Interviewer: A phenylalanine sits on a strand near the start of our target, an archaeal DUF302 domain-containing protein. The binder is a 66-residue minibinder.

Target: MSTMVEFLRKKLNMEFDEAVARVTKIVAEEGFSVMLVKAINEIFRKKLNVEYPKYTTILACGAKFAKAALDVSKNVGMLFPCSFTVHENKGEVFVSHISIMKIASVIGLVPADAMKPVIEMTGKAVHRAWDRL

Starting design: DEERRYRFEVGGKPVEIKATGVPEDEARRFVRLFKAAVDPAKDPLEAAPAIKELIQLFLHEALRSN

Backbone model:
């Protein structure tokens, strides 16, 4: 059982702004610090004068997770921070996430064995948040 | 939510991508691009920026256009 990278997506049965608020709240409660909530569609509207379906990225990093990962290898910081995205598609609202700690191990950026405790700790936090969404 | 598993090797080591709730065409495209980005002949430090861009691309599908 070596390395499994998870690409998670889930439909949320709520309005877009409510979904962003809920994801932000739950991720924060499960041990992450929310660093930025950015409406990418608003950037497109302001910079390019185009309307785009609602798409918000939530940048999150847990200080203890980050320190534990950086103690294994400073190179892991190249993948920081973790993100969750909330977007609309055909009137439905979705949240997505990909595990960067597992990816760091898979691509050889960090020693896989030393990274296992960090992967377990962060993976548990992500799944606790995911199950609440 | 539909779960799909994609198994392959990176430098002789088994790797699995588990995509849950992701349309098959998106998951297959991610896997194809991921495999290209993690070429075992490449320095991991060179692969990391490409992987970060891949992650952002699939989390921010719109950023791929134009």
């Amino acid at each position: 059982m070596s390395t499994m990278v998870e690409f998670l997506r889930k439909k949320l049965n709520m309005e877009f702004d409510e979904a962003v608020a809920r994801v932000t709240k739950i991720v924060a409660e499960e041990g992450f610090s929310v660093m930025l909530v950015k409406a990418i569609n608003e950037i497109f509207r302001k910079k390019l004068n185009v309307e785009y379906p609602k798409y918000t990225t939530i940048l999150a990093c847990g200080a203890k997770f980050a320190k534990a990962a950086l103690d294994v290898s400073k190179n892991v910081g190249m993948l920081f921070p973790c993100s969750f995205t909330v977007h609309e598609n055909k009137g439905e609202v979705f949240v997505s996430h990909i595990s960067i700690m597992k990816i760091a191990s898979v691509i050889g950026l960090v020693p896989a064995d030393a990274m296992k405790p960090v992967i377990e700790m962060t993976g548990k936090a992500v799944h606790r948040a995911w199950d609440r969404l | 939510d539909e779960e799909r598993r994609y198994r392959f090797e990176v430098g002789g080591k088994p790797v699995e991508i588990k995509a849950t709730g992701v349309p098959e065409d998106e998951a297959r495209r991610f896997v194809r691009l991921f495999k290209a980005a993690v070429d075992p002949a490449k320095d991991p430090l060179e692969a990391a920026p490409a992987i970060k861009e891949l992650i952002q691309l699939f989390l921010h599908e719109a950023l791929r256009s134009n």

Designer: Every structure and outcome here is computed, with no experimental check.

Interviewer: Take the binder's loop residue E61, in a starting design with no reliable placement. Would E61G hurt binding?

Designer: No, it's predicted to help. The binder now settles, with G61 just grazing target R9. Glycine may let the chain bend more easily. This becomes the working design.

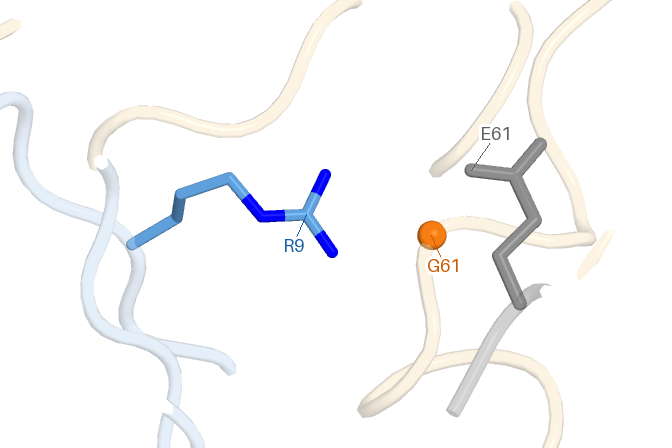
E61G near target R9, with old side chains gray, new ones orange and target residues blue. These views use one predicted model apiece and draw its polar contacts as dashes; the discussion ignores those that don't recur across predictions.

Interviewer: L45, in the binder's second helix, rests against target N75 and L109. Is L45N a stronger or weaker candidate?

Designer: Weaker, the prediction says. The binder has no dependable pose, perhaps because a polar amide replaces leucine's greasy contact.

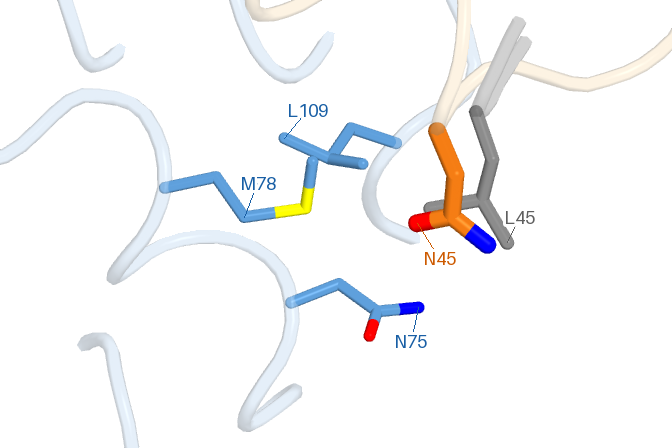
L45N with target N75, M78 and L109.

Interviewer: L59, further along that helix, touches target S96 and H97, while loop residue R64 hydrogen-bonds to target N89. Which way does L59V/R64S push binding?

Designer: Downward, as modelled. V59 meets target T85 and I98 instead, and S64 has no lasting contact. Shorter side chains may reach less well, though either change could be responsible.

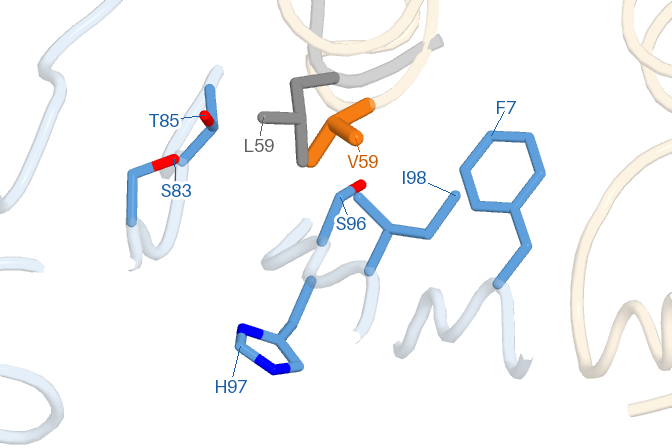
L59V with target T85, S96, H97 and I98.

Interviewer: Would L45E/L59E hurt, replacing both those leucines, by target L109 and H97 respectively?

Designer: Yes, it's predicted to hurt badly, leaving no convincing pose. Burying negative charges where leucines sat is probably costly.

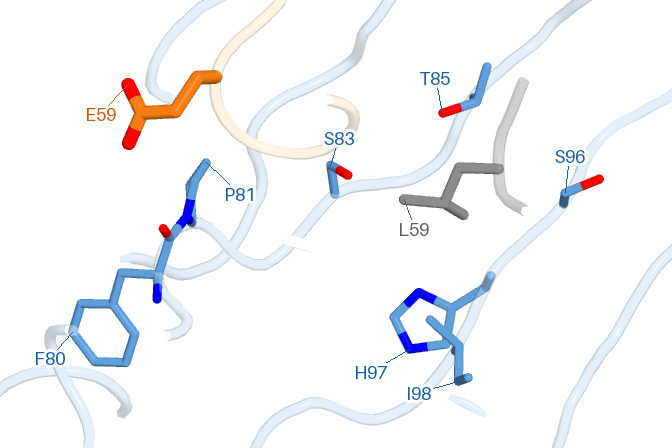
L59E, overlaid on the earlier pose, with target T85, S96, H97 and I98.

Interviewer: F58, in the second helix, lies against target F7 and I98, and its backbone bonds to target R9. Is F58L stronger or weaker?

Designer: Weaker, by prediction. L58 keeps F7 but loses I98 and the R9 bond, while neighbouring backbone finds target Y52 and Y55. Leucine may seat the helix differently.

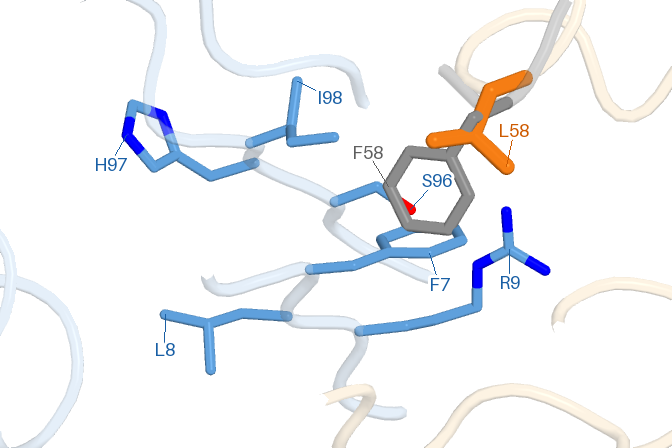
F58L with target F7, R9 and I98.

Interviewer: Loop residue V22 touches target F7, and E26, in the first helix, forms a salt bridge with target R9. Where does V22T/E26M push binding?

Designer: Steeply downward in the prediction, with no settled pose. One change puts a hydroxyl by an aromatic ring and the other removes a charge pair. Either might matter.

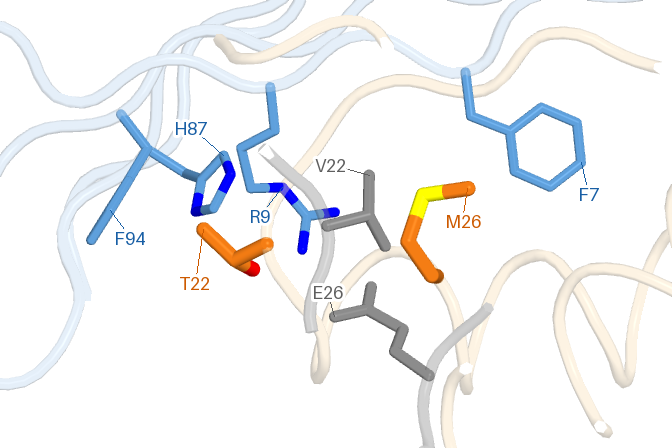
V22T/E26M, overlaid on the earlier pose, with target F7 and R9.

Interviewer: E16, on the binder's second strand, pairs backbones with target T3 and V5 and touches M4. F34, in the first helix, contacts target V106 and I107. Would E16R/F34E hurt?

Designer: Yes, severely, as computed, and the placement becomes uncertain. Arginine could still pair backbones, so I suspect the charge against those hydrophobic residues, though it isn't isolated.

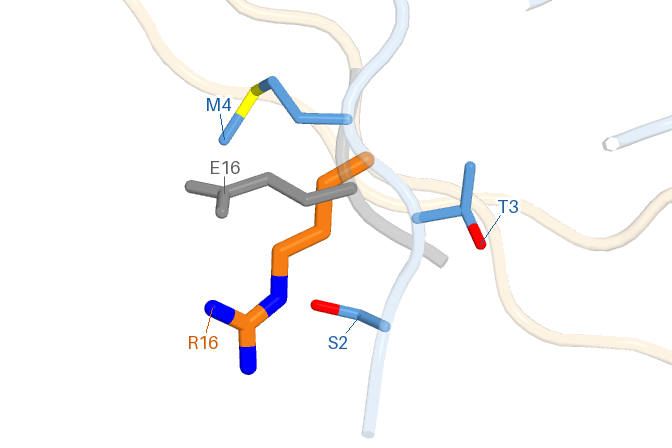
E16R with target S2, T3 and M4.

Interviewer: V15, on that strand, touches target V106. H60, in the second helix, leans on and hydrogen-bonds to target Y55. Is V15H/H60W stronger or weaker?

Designer: Predicted to be much weaker, without a trustworthy pose. Histidine may be too polar for V106, or tryptophan too bulky beside Y55.

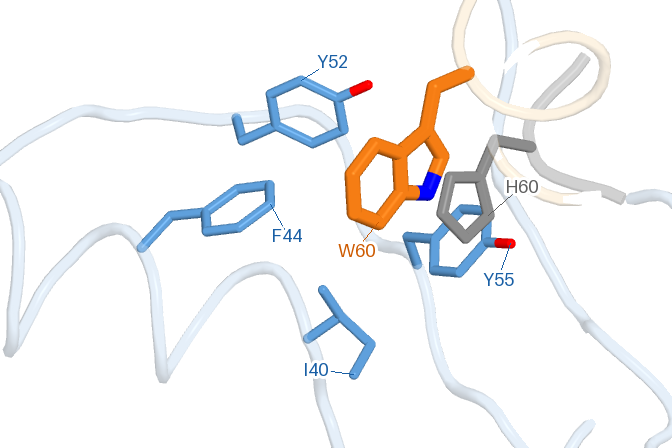
H60W with target I40, F44, Y52 and Y55.

Interviewer: Strand residue T20 makes backbone hydrogen bonds with target F7 and R9. Which way does T20V push binding?

Designer: Nowhere much; the prediction stays put. V20 keeps those bonds and adds contact with target L8. Both branched side chains suit strands, so the backbone pairing seems to be what counts. The working design keeps threonine.

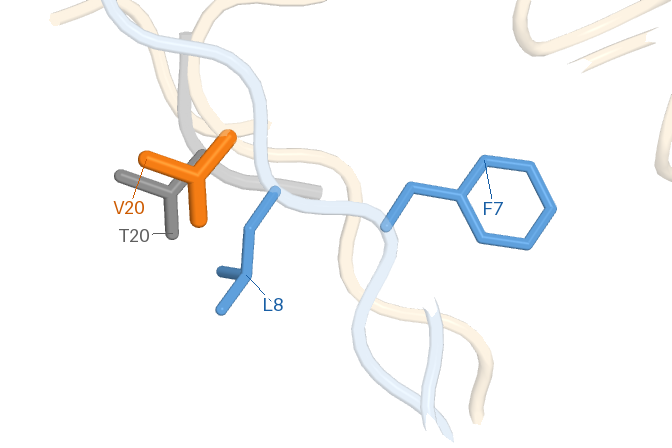
T20V with target F7 and L8.

Interviewer: Would R64V hurt, given that arginine's hydrogen bond to target N89?

Designer: No real effect is predicted, and it isn't adopted. V64 makes no steady contact, so that bond looks dispensable. That casts suspicion on L59V in the earlier pair.

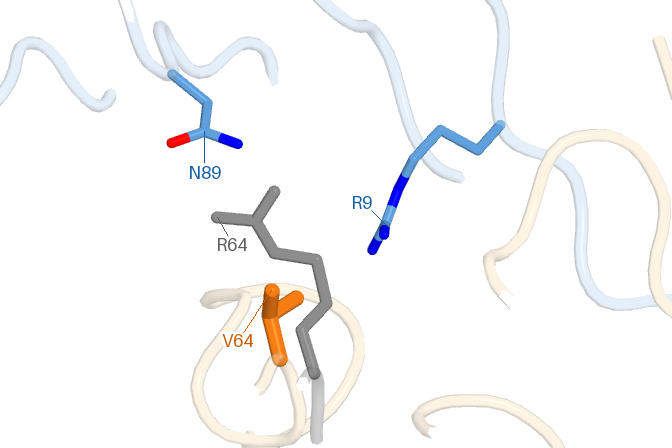
R64V with target R9 and N89.

Interviewer: Is F58L/H60L stronger or weaker, replacing the binder's rings beside target F7 and Y55?

Designer: Weaker, as modelled, with no clear pose. F58L already fares poorly alone, and leucine at 60 doesn't rescue it.

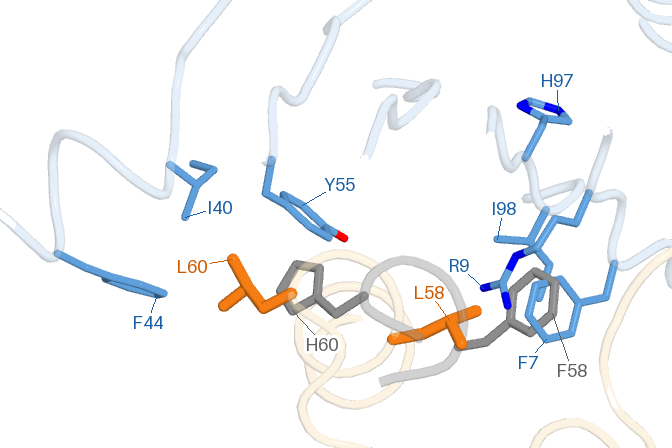
F58L/H60L with target F7, R9, Y55 and I98.

Interviewer: And F58A/H60M, replacing those same rings by F7 and Y55? Which direction?

Designer: Sharply upward in predicted binding, making it the working design. A58 keeps target F7 and the backbone bond to R9, though not I98. M60 gives up the hydrogen bond but nestles against target Y52 as well as Y55. Flexible methionine may suit those tyrosines, and alanine may ease the helix into place, but neither is tried alone.

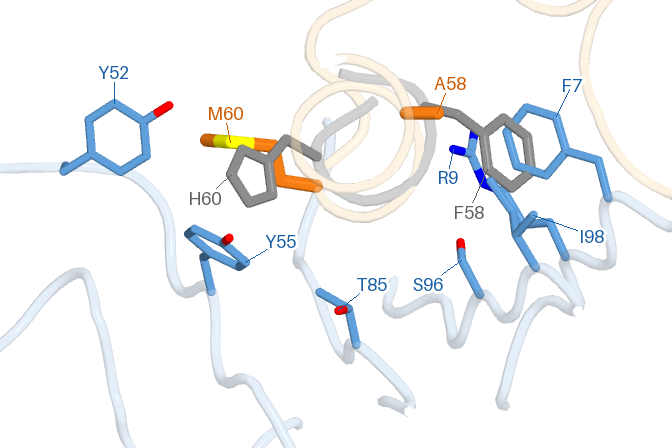
F58A/H60M with target F7, R9, Y52 and Y55.

Interviewer: E26 still pairs with target R9, and L59 now covers target T85, S96, H97 and I98. Would E26G/L59T hurt?

Designer: Yes, it's expected to hurt greatly. G26 loses the salt bridge, and T59 loses H97 while gaining a hydrogen bond to target Y55. The backbone bond from A58 to target R9 also goes. One new bond apparently can't repay those losses, and glycine may loosen the helix.

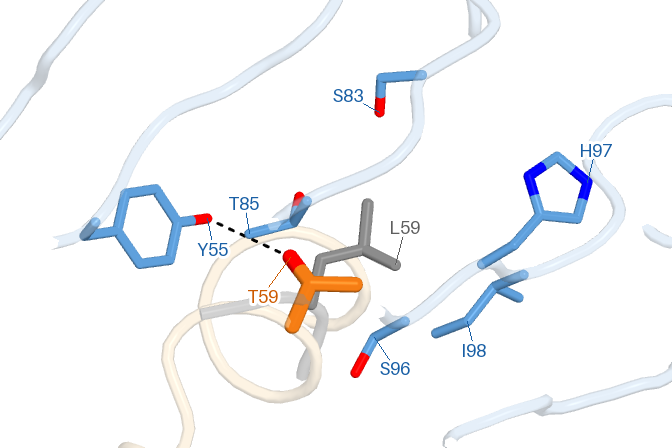
L59T with target Y55, T85, S96, H97 and I98.

Interviewer: P44, in the second helix, touches target G108 and L109, and A58 sits against target F7. Is P44V/A58W stronger or weaker?

Designer: Far weaker, by prediction. Yet V44 adds target I107, and W58 spreads across target F7, R9, S96, H97 and I98. Meanwhile binder L45 loses its contacts, and F34 loses target I103. Tryptophan's bulk or the missing proline may shift the helix, so more local contact needn't mean a better fit.

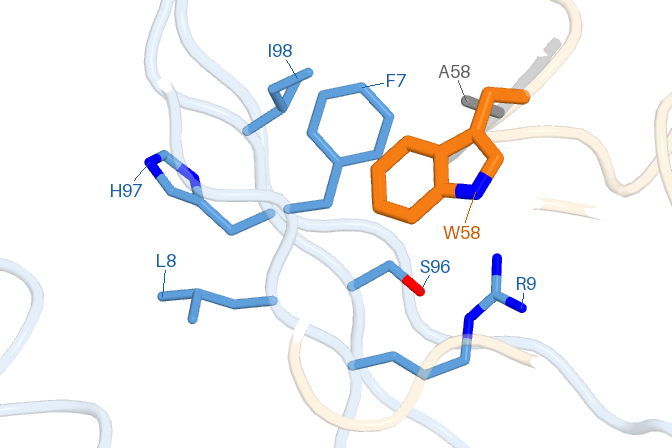
A58W with target F7, R9, S96, H97 and I98.

Interviewer: Strand residue A19 only brushes target F7, and A50, in the second helix, has no lasting target contact. Where does A19L/A50K push binding?

Designer: Upward, as computed, and both changes join the working design. L19 now packs against F7, and binder I17 and F34 reach target V5. Leucine plausibly fills space beside the ring. K50 stays clear of the target, so contacts don't explain any contribution it makes.

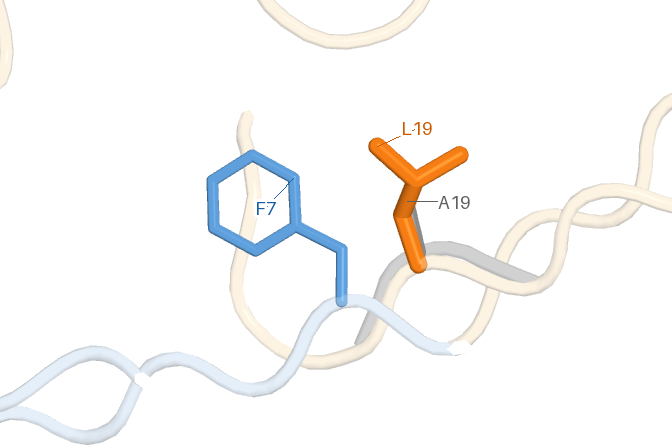
A19L with target F7.

Interviewer: In the second helix, A48 touches target M78 and L109, and I55 touches target I98 and I103. Would A48Q/I55R hurt?

Designer: Yes, the predicted loss is large, and no reliable pose remains. Glutamine and arginine are probably too long and polar for these hydrophobic patches.

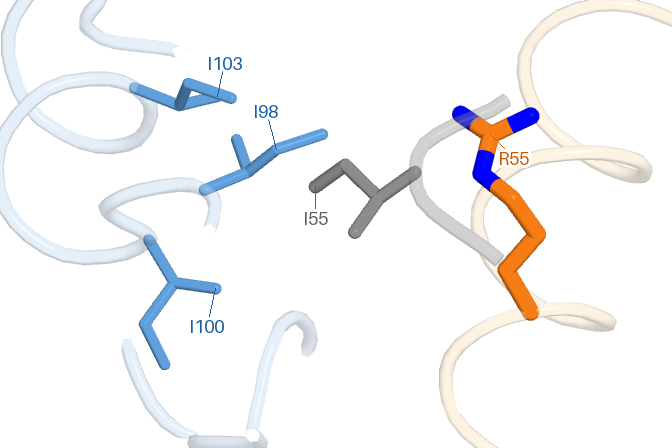
I55R, overlaid on the earlier pose, with target I98, I100 and I103.

Interviewer: Which design comes out best overall?

Designer: The one carrying A19L/A50K/F58A/H60M/E61G. It's predicted to bind far better than the start, with a confidently modelled interface.

Final design: DEERRYRFEVGGKPVEIKLTGVPEDEARRFVRLFKAAVDPAKDPLEAAPKIKELIQLALMGALRSN

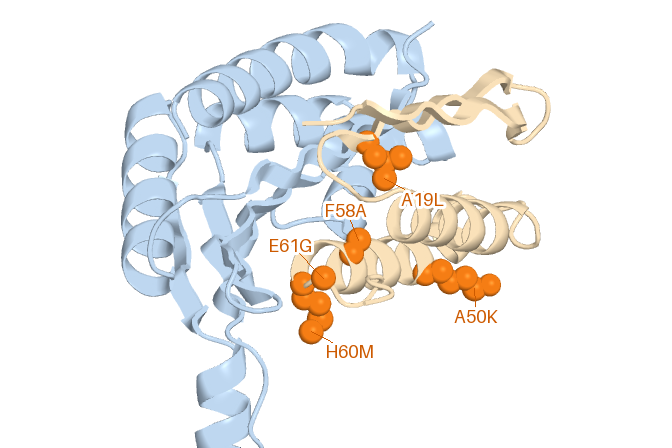
The final complex, target pale blue and binder pale orange, with changed side chains as orange spheres.

Interviewer: So what does this target want from a binder?

Designer: The predictions favor a strand, through binder positions 16, 18 and 20, pairing backbones with target T3, V5, F7 and R9. They favor nonpolar side chains around target F7, from binder L19, V22, F30 and A58, and an acid at 26 facing target R9.

The target's helical residues M78, I103, V106 and I107, with nearby I98 and L109, suit hydrophobic partners such as binder V15, F34, A48 and I55. Leucine is favored at 45 and 59, and methionine at 60 against target Y52 and Y55, together with alanine at 58. Glycine suits 61, while 20 and 64 tolerate valine.

The predictions argue against charged or polar groups on the hydrophobic patches, shortening L59, dropping the salt bridge, and tryptophan at 58 or 60. Those warnings rest mostly on paired changes, so each position's share remains uncertain.